Interviewer: The target is a helix-turn-helix protein from Alphaproteobacteria, possibly just one domain of it: MKTTTGSDDDFETMTPERFRLWRKALGLKQKDAADRLGLKKRMIQYYEKGDRDGRPVEIPKSVRLACFAISSGIDDFNGTGTVVAGAPGQPAPADREPETAGHD

The starting design is a 77-residue minibinder: SLSPVERAQLRSRLRGLRRAVRNNHKYLRKLRRKQRKARGASKEDREEIRLVIEFAEGVLAMNQSMIAEVEEALRAN

Computed backbone of the complex, before any changes:
Amino acid sequence: MKTTTGSDDDFETMTPERFRLWRKALGLKQKDAADRLGLKKRMIQYYEKGDRDGRPVEIPKSVRLACFAISSGIDDFNGTGTVVAGAPGQPAPADREPETAGHD
Amino acid sequence: SLSPVERAQLRSRLRGLRRAVRNNHKYLRKLRRKQRKARGASKEDREEIRLVIEFAEGVLAMNQSMIAEVEEALRAN
Repeated sequence: MKTTTGSDDDFETMTPERFRLWRKALGLKQKDAADRLGLKKRMIQYYEKGDRDGRPVEIPKSVRLACFAISSGIDDFNGTGTVVAGAPGQPAPADREPETAGHD
Repeated sequence: SLSPVERAQLRSRLRGLRRAVRNNHKYLRKLRRKQRKARGASKEDREEIRLVIEFAEGVLAMNQSMIAEVEEALRAN
């Protein structure tokens, strides 16, 4: 339950506590999370602690985005997928209206 | 209309989402059982379990919403 009390001066990034919640909500042991993320188990431990050898550890954006992908059942990505209209996070396809005969 | 490759990708995504939903339900049952067993635990332990359950419920709802969107995309094309 520890959240920053600051105003909306920045995007609330994933905290160590929220990373642990994400892992537990999916029923993943630390080793399972490491395997799913393509990381060593030790890195998961650092992210959940927020500290490595006395230095703060921040969870990389790439890892935070991968956590979202894993939550939605995406196991891997080989770079060939396409964005499909109507998928979560897809903007409404307003630019596809049949207003003119022009091609996209 | 969707190409054969795009259609196959949507069906693969749908399978992954459906697997995620099955796992969501399975683990929520374990979490709710754990919550009942934790009635005598510390406030901190009970609060953590509550937050984990809320998080898991959010993931389930998100996955169900995405299933509906993928199913619509397949039906419309």

Where do they meet?

Designer: Every structure and outcome here is computed, not measured in an assay. The binder's second helix lies against target L21, W22, A25, F68 and S71, with binder E48 forming salt bridges to target R20 and K24. The first helix reaches target G27, S72, G73 and G81.

Interviewer: Binder L17, in the first helix, rests on target S72. Is L17Y worth it?

Designer: Probably not; binding is predicted to fall sharply. No reliable pose emerges, so crowding by the larger ring is only a guess.

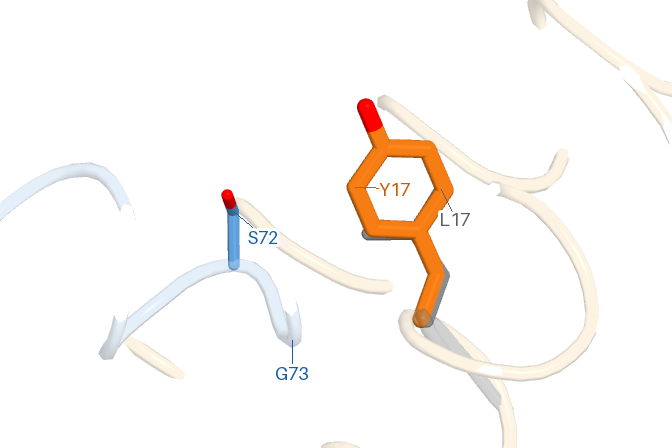
L17Y is overlaid on the earlier pose near target S72 and G73, with the old side chain gray, the new one orange and target residues blue. Only one of the repeated predictions is pictured each time, with dashes for its possible hydrogen bonds; the text counts only contacts that most of the models share.

Interviewer: Binder A73, in the second helix, has no stable contact. Would A73T outcompete the running best?

Designer: Plausibly not; they look evenly matched in prediction. Threonine grazes target V84 and A85, while binder R19 loses its hydrogen bond to target G73's backbone. The starting design stays.

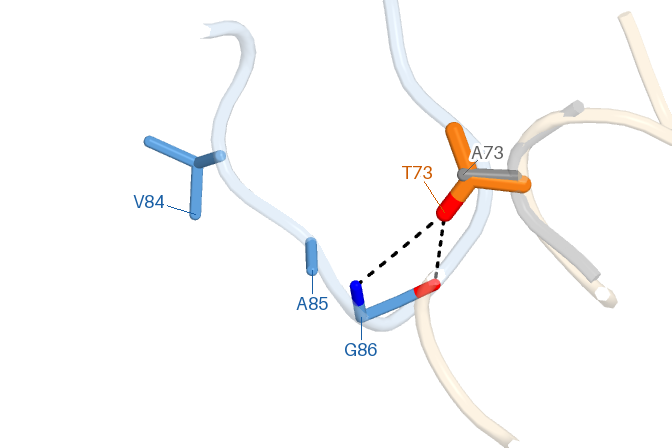
A73T is shown beside target V84, A85 and G86.

Interviewer: Binder V59, in the second helix, touches target S71. Does V59I favour or disfavour complex formation?

Designer: It is predicted to favour it, and this candidate becomes the running best. The binder shifts and isoleucine meets target L26. That hydrophobic pairing may outweigh losing the bond from binder R19 to target G73.

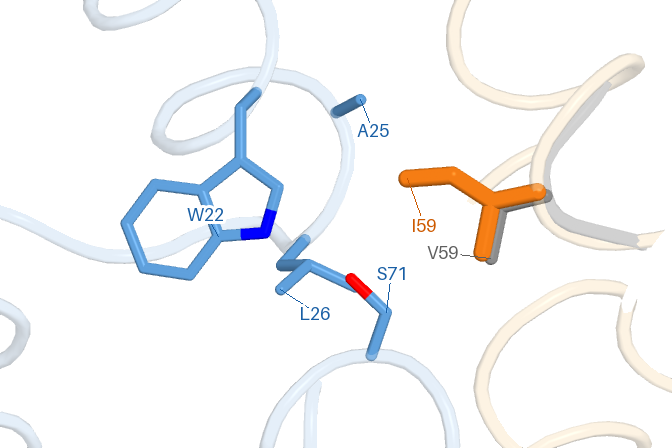
V59I is shown among target W22, A25, L26 and S71.

Interviewer: Binder L51, also in the second helix, lies on target L21. How should L51I rank against the running best?

Designer: Below it in predicted binding. The contact survives, and binder R19 even gains a hydrogen bond to target G73 and a salt bridge to target D75. Perhaps branching nearer the backbone fits less well here.

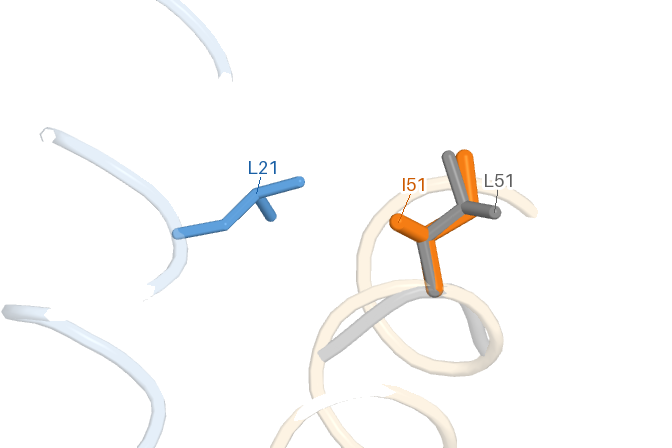
L51I is shown against target L21.

Interviewer: One turn along, binder F55 covers target R18, L21, W22 and A25. Is F55L harmful or helpful?

Designer: Neither, by prediction, so it isn't kept. Leucine holds all those contacts but R18, suggesting the ring is dispensable. Binder I59 gains target S71, while binder M66 leaves target F68.

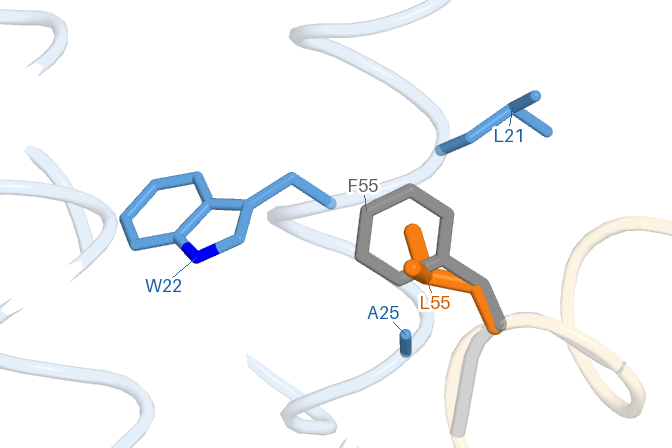
F55L is shown with target L21, W22 and A25.

Interviewer: In the first helix, binder L17 touches target S72 and binder K30 touches target D95. Is binding better after L17F with K30G?

Designer: No, it's predicted to be worse. Phenylalanine still meets target S72, but glycine makes no lasting contact. Ring bulk or a helix loosened by glycine could be responsible; this candidate can't separate them.

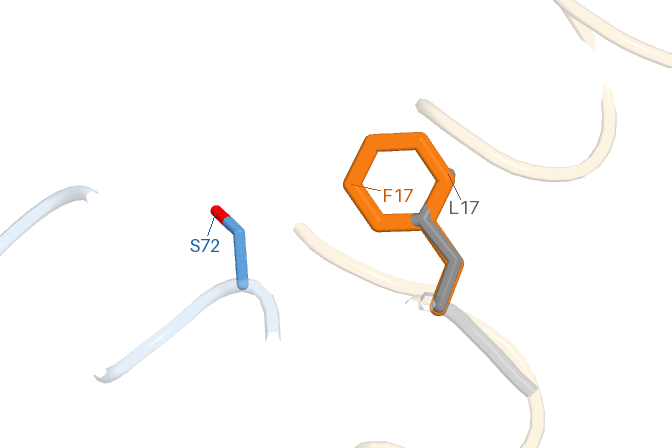
L17F is shown beside target S72.

Interviewer: Binder R19 now only brushes target A85, and binder F55 still covers its patch. Is R19Y with F55M worth it?

Designer: Probably, yes. A gain in binding is predicted, and both carry forward. In a shifted pose, tyrosine lies on target loop residues G86 and A87, and methionine on target R18, L21 and A25. A flat ring may suit the loop and a flexible chain the helix, but neither earns the credit alone.

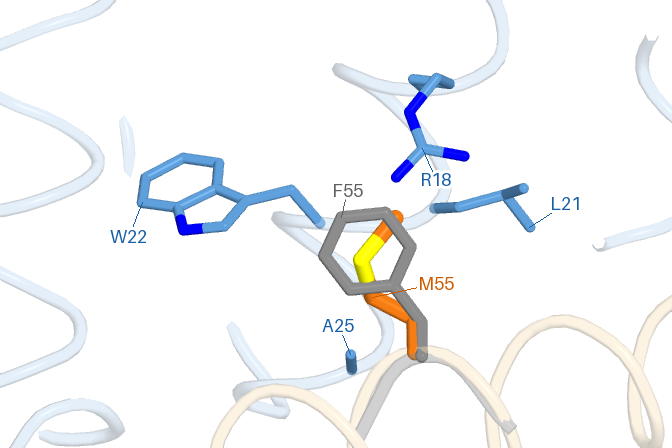
F55M is shown among target R18, L21, W22 and A25.

Interviewer: In the first helix, binder N23 touches target P88, while binder K26 has no regular partner. Would N23K with K26R outcompete the running best?

Designer: Plausibly not; the prediction is a tie, so neither is kept. Lysine lets go of target P88, and arginine only skims target D95 and P98, suggesting little rides on these contacts.

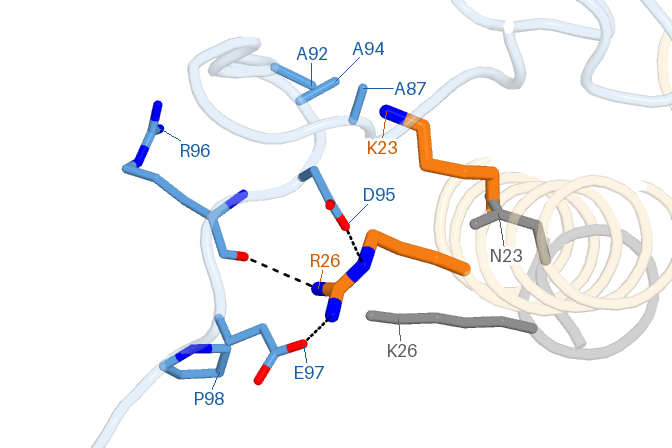
N23K and K26R are shown with target residues including A87, D95 and P98.

Interviewer: Binder N63, in the second helix, hydrogen-bonds to target S71's backbone. Is complex formation favoured or disfavoured by N63H?

Designer: Strongly disfavoured, as modelled. Histidine keeps the bond and touches target S72, but the interface rearranges: despite some new contacts, binder A20, Y27 and M55 lose target S72, L26 and R18, respectively. The ring may need more room than the amide.

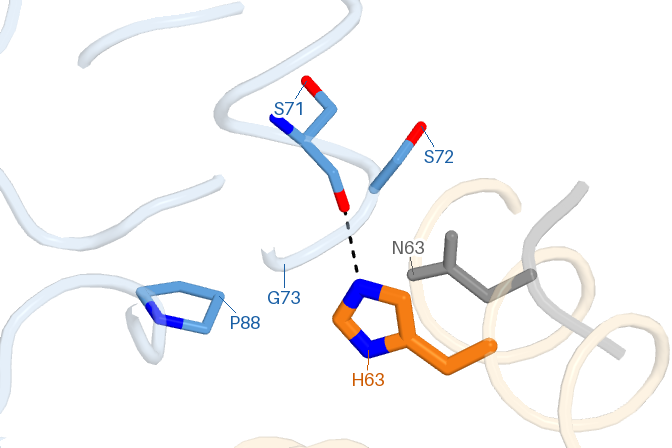
N63H is shown with target S71, S72, G73 and P88.

Interviewer: Binder N23 meets target P88, and binder M55 meets target R18, L21 and A25. Where does N23H with M55T rank?

Designer: Level with the running best in predicted binding, so nothing changes. Histidine keeps target P88, and threonine keeps target L21 and A25. Binder position 55 again looks tolerant, though the substitutions could offset each other.

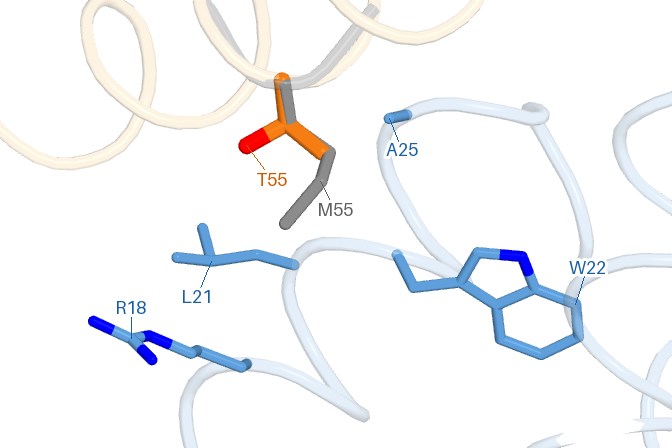
M55T is shown near target R18, L21, W22 and A25.

Interviewer: Binder V52, in the second helix, sits against target K24 and A25. Is V52F harmful or helpful?

Designer: Very harmful, the prediction suggests. The binder can't be placed with confidence. Possibly the helices approach too closely there to admit a ring.

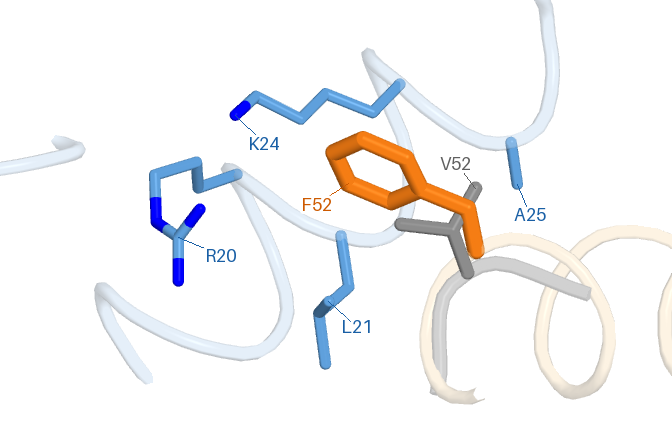
V52F is overlaid on the earlier pose near target R20, L21, K24 and A25.

Interviewer: Binder R13, in the first helix, hydrogen-bonds to target S72's backbone and side chain and leans on target I74. Is binding better after R13H?

Designer: No, it's expected to be worse. Histidine scarcely reaches either residue and makes neither bond, probably because it lacks arginine's length.

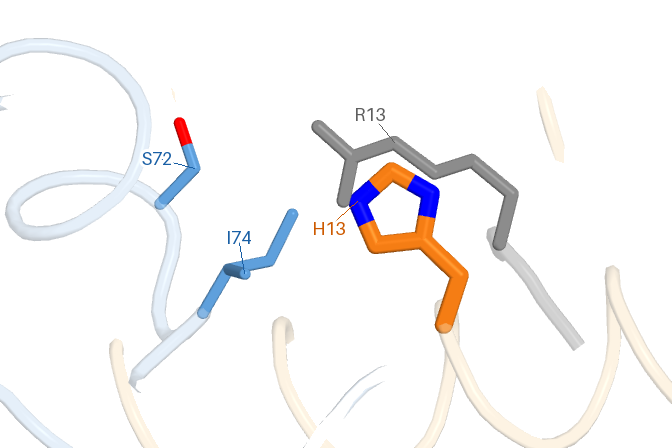
R13H is shown beside target S72 and I74.

Interviewer: Back to binder L51, on target L21. Is L51Y worth it?

Designer: Probably not; a large drop in binding is predicted. Tyrosine still meets target L21, but the binder moves, and its Y19, A20 and Y27 lose target G86, S72 and A25, respectively. Together with L51I, this suggests leucine's particular shape matters.

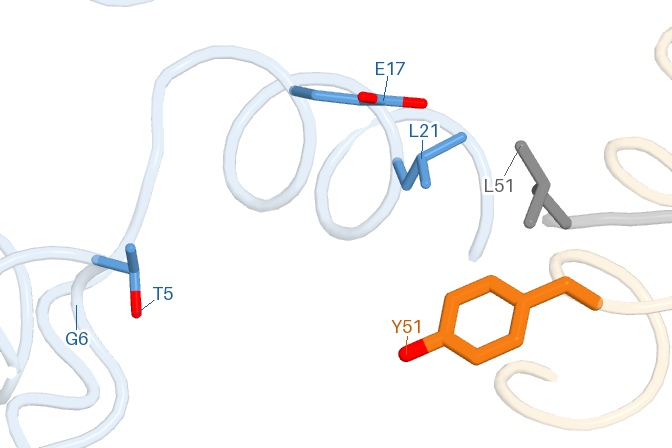
L51Y is shown with target T5, G6, E17 and L21.

Interviewer: Binder Y27, in the first helix, spans target A25, L26 and G27, and binder A56, in the second, touches target A25. Would Y27L with A56E outcompete the running best?

Designer: No, it's predicted to lose. Leucine holds only target L26, while glutamate sits on target A25. A charge against that nonpolar side chain could be costly, but so could the reduced coverage.

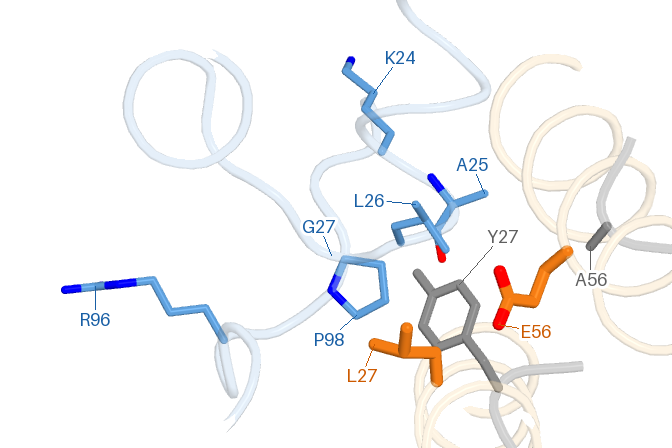
Y27L and A56E are shown with target residues including A25, L26 and G27.

Interviewer: Binder R13 engages target S72 and I74, while binder E47, in the second helix, has no consistent contact. Does R13L with E47D favour complex formation?

Designer: It is predicted to disfavour it. Leucine merely brushes target I74 and V83, and aspartate finds no partner. As with R13H, the lost hydrogen bonds are a likely cause, although E47D may contribute.

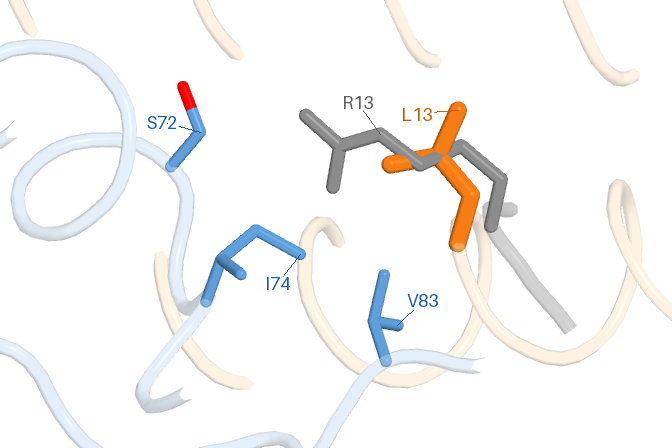
R13L is shown near target S72, I74 and V83.

Interviewer: Binder L17 now lightly touches target S72, and nearby binder A20 nestles against target S72 and P88. How should L17N with A20T rank?

Designer: Far below the running best in predicted binding. Asparagine bonds to target S72's backbone, but threonine only grazes target S71 and G73. Binder Y19, M55 and M66 lose target G86, R18 and F68, respectively. New hydrogen bonds apparently don't repay the disturbed packing, and either substitution could be responsible.

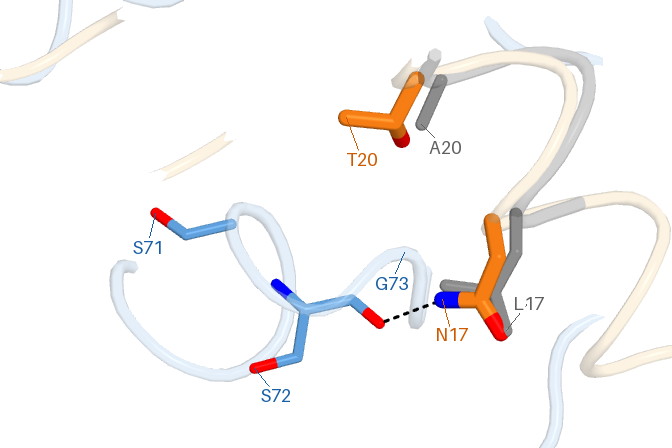
L17N and A20T are shown with target S71, S72 and G73.

Interviewer: Binder R22, in the first helix, has no settled target contact. Is R22L harmful or helpful?

Designer: Neither, as computed, and it isn't kept. Leucine also finds no partner, which may explain the indifference, although binder M55 slips off target R18.

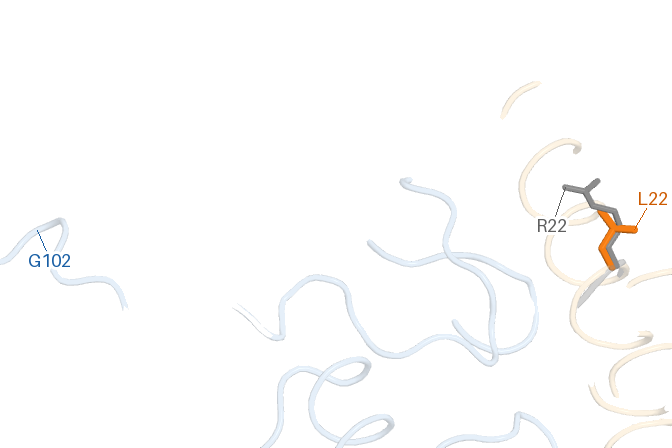
R22L is shown with target G102.

Interviewer: Binder Y27 still spans target A25, L26 and G27. Is binding better after Y27V, or not?

Designer: Better, the prediction says, and it carries forward. Valine keeps target L26 and G27, and binder N23 gains a hydrogen bond to target L26's backbone. Valine's compact shape may make room for that bond, which doesn't appear in the Y27L and A56E candidate.

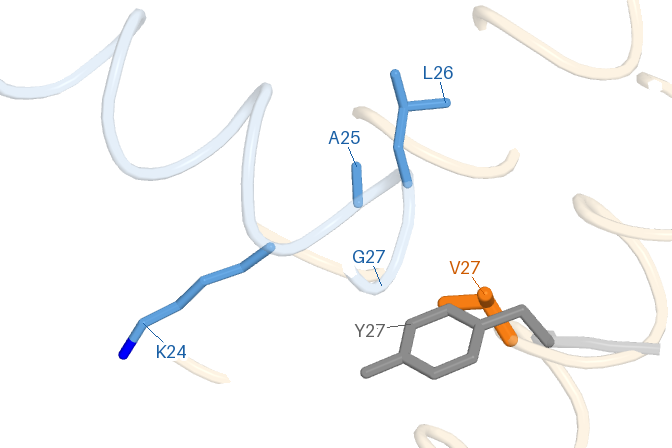
Y27V is shown beside target K24, A25, L26 and G27.

Interviewer: Which candidate is best overall?

Designer: The one carrying R19Y, Y27V, F55M and V59I. Its predicted binding is far better than the starting design's, and its interface is modelled with confidence.

Its sequence is: SLSPVERAQLRSRLRGLRYAVRNNHKVLRKLRRKQRKARGASKEDREEIRLVIEMAEGILAMNQSMIAEVEEALRAN

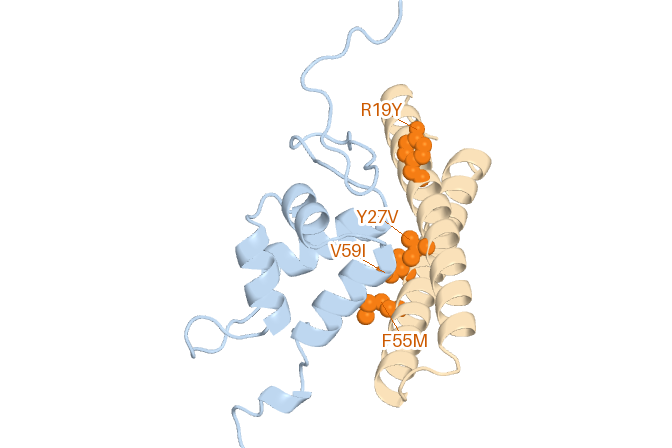
The whole final complex shows the target in pale blue and the binder in pale orange, with side chains that differ from the start as orange spheres.

Interviewer: So what does this target want from a binder?

Designer: Along target L21 to G27, the predictions favour closely fitted nonpolar side chains: on the binder, leucine at 51, valine at 52 and 27, isoleucine at 59, and probably alanine at 56. Binder position 55 is more forgiving, with methionine favoured alongside tyrosine at 19, which ends up on target A85. Binder E48 pairs with target R20 and K24, and binder M62 covers target F68, though neither is varied.

Around target S71 and S72, they favour hydrogen bonds from a long arginine at binder position 13 and a compact asparagine at 63, with binder L17 and A20 left in place. They argue against aromatic rings at binder positions 17, 51, 52 and 63, isoleucine at 51, and shorter side chains at 13. An extra hydrogen bond or salt bridge doesn't guarantee a predicted gain when the surrounding fit changes.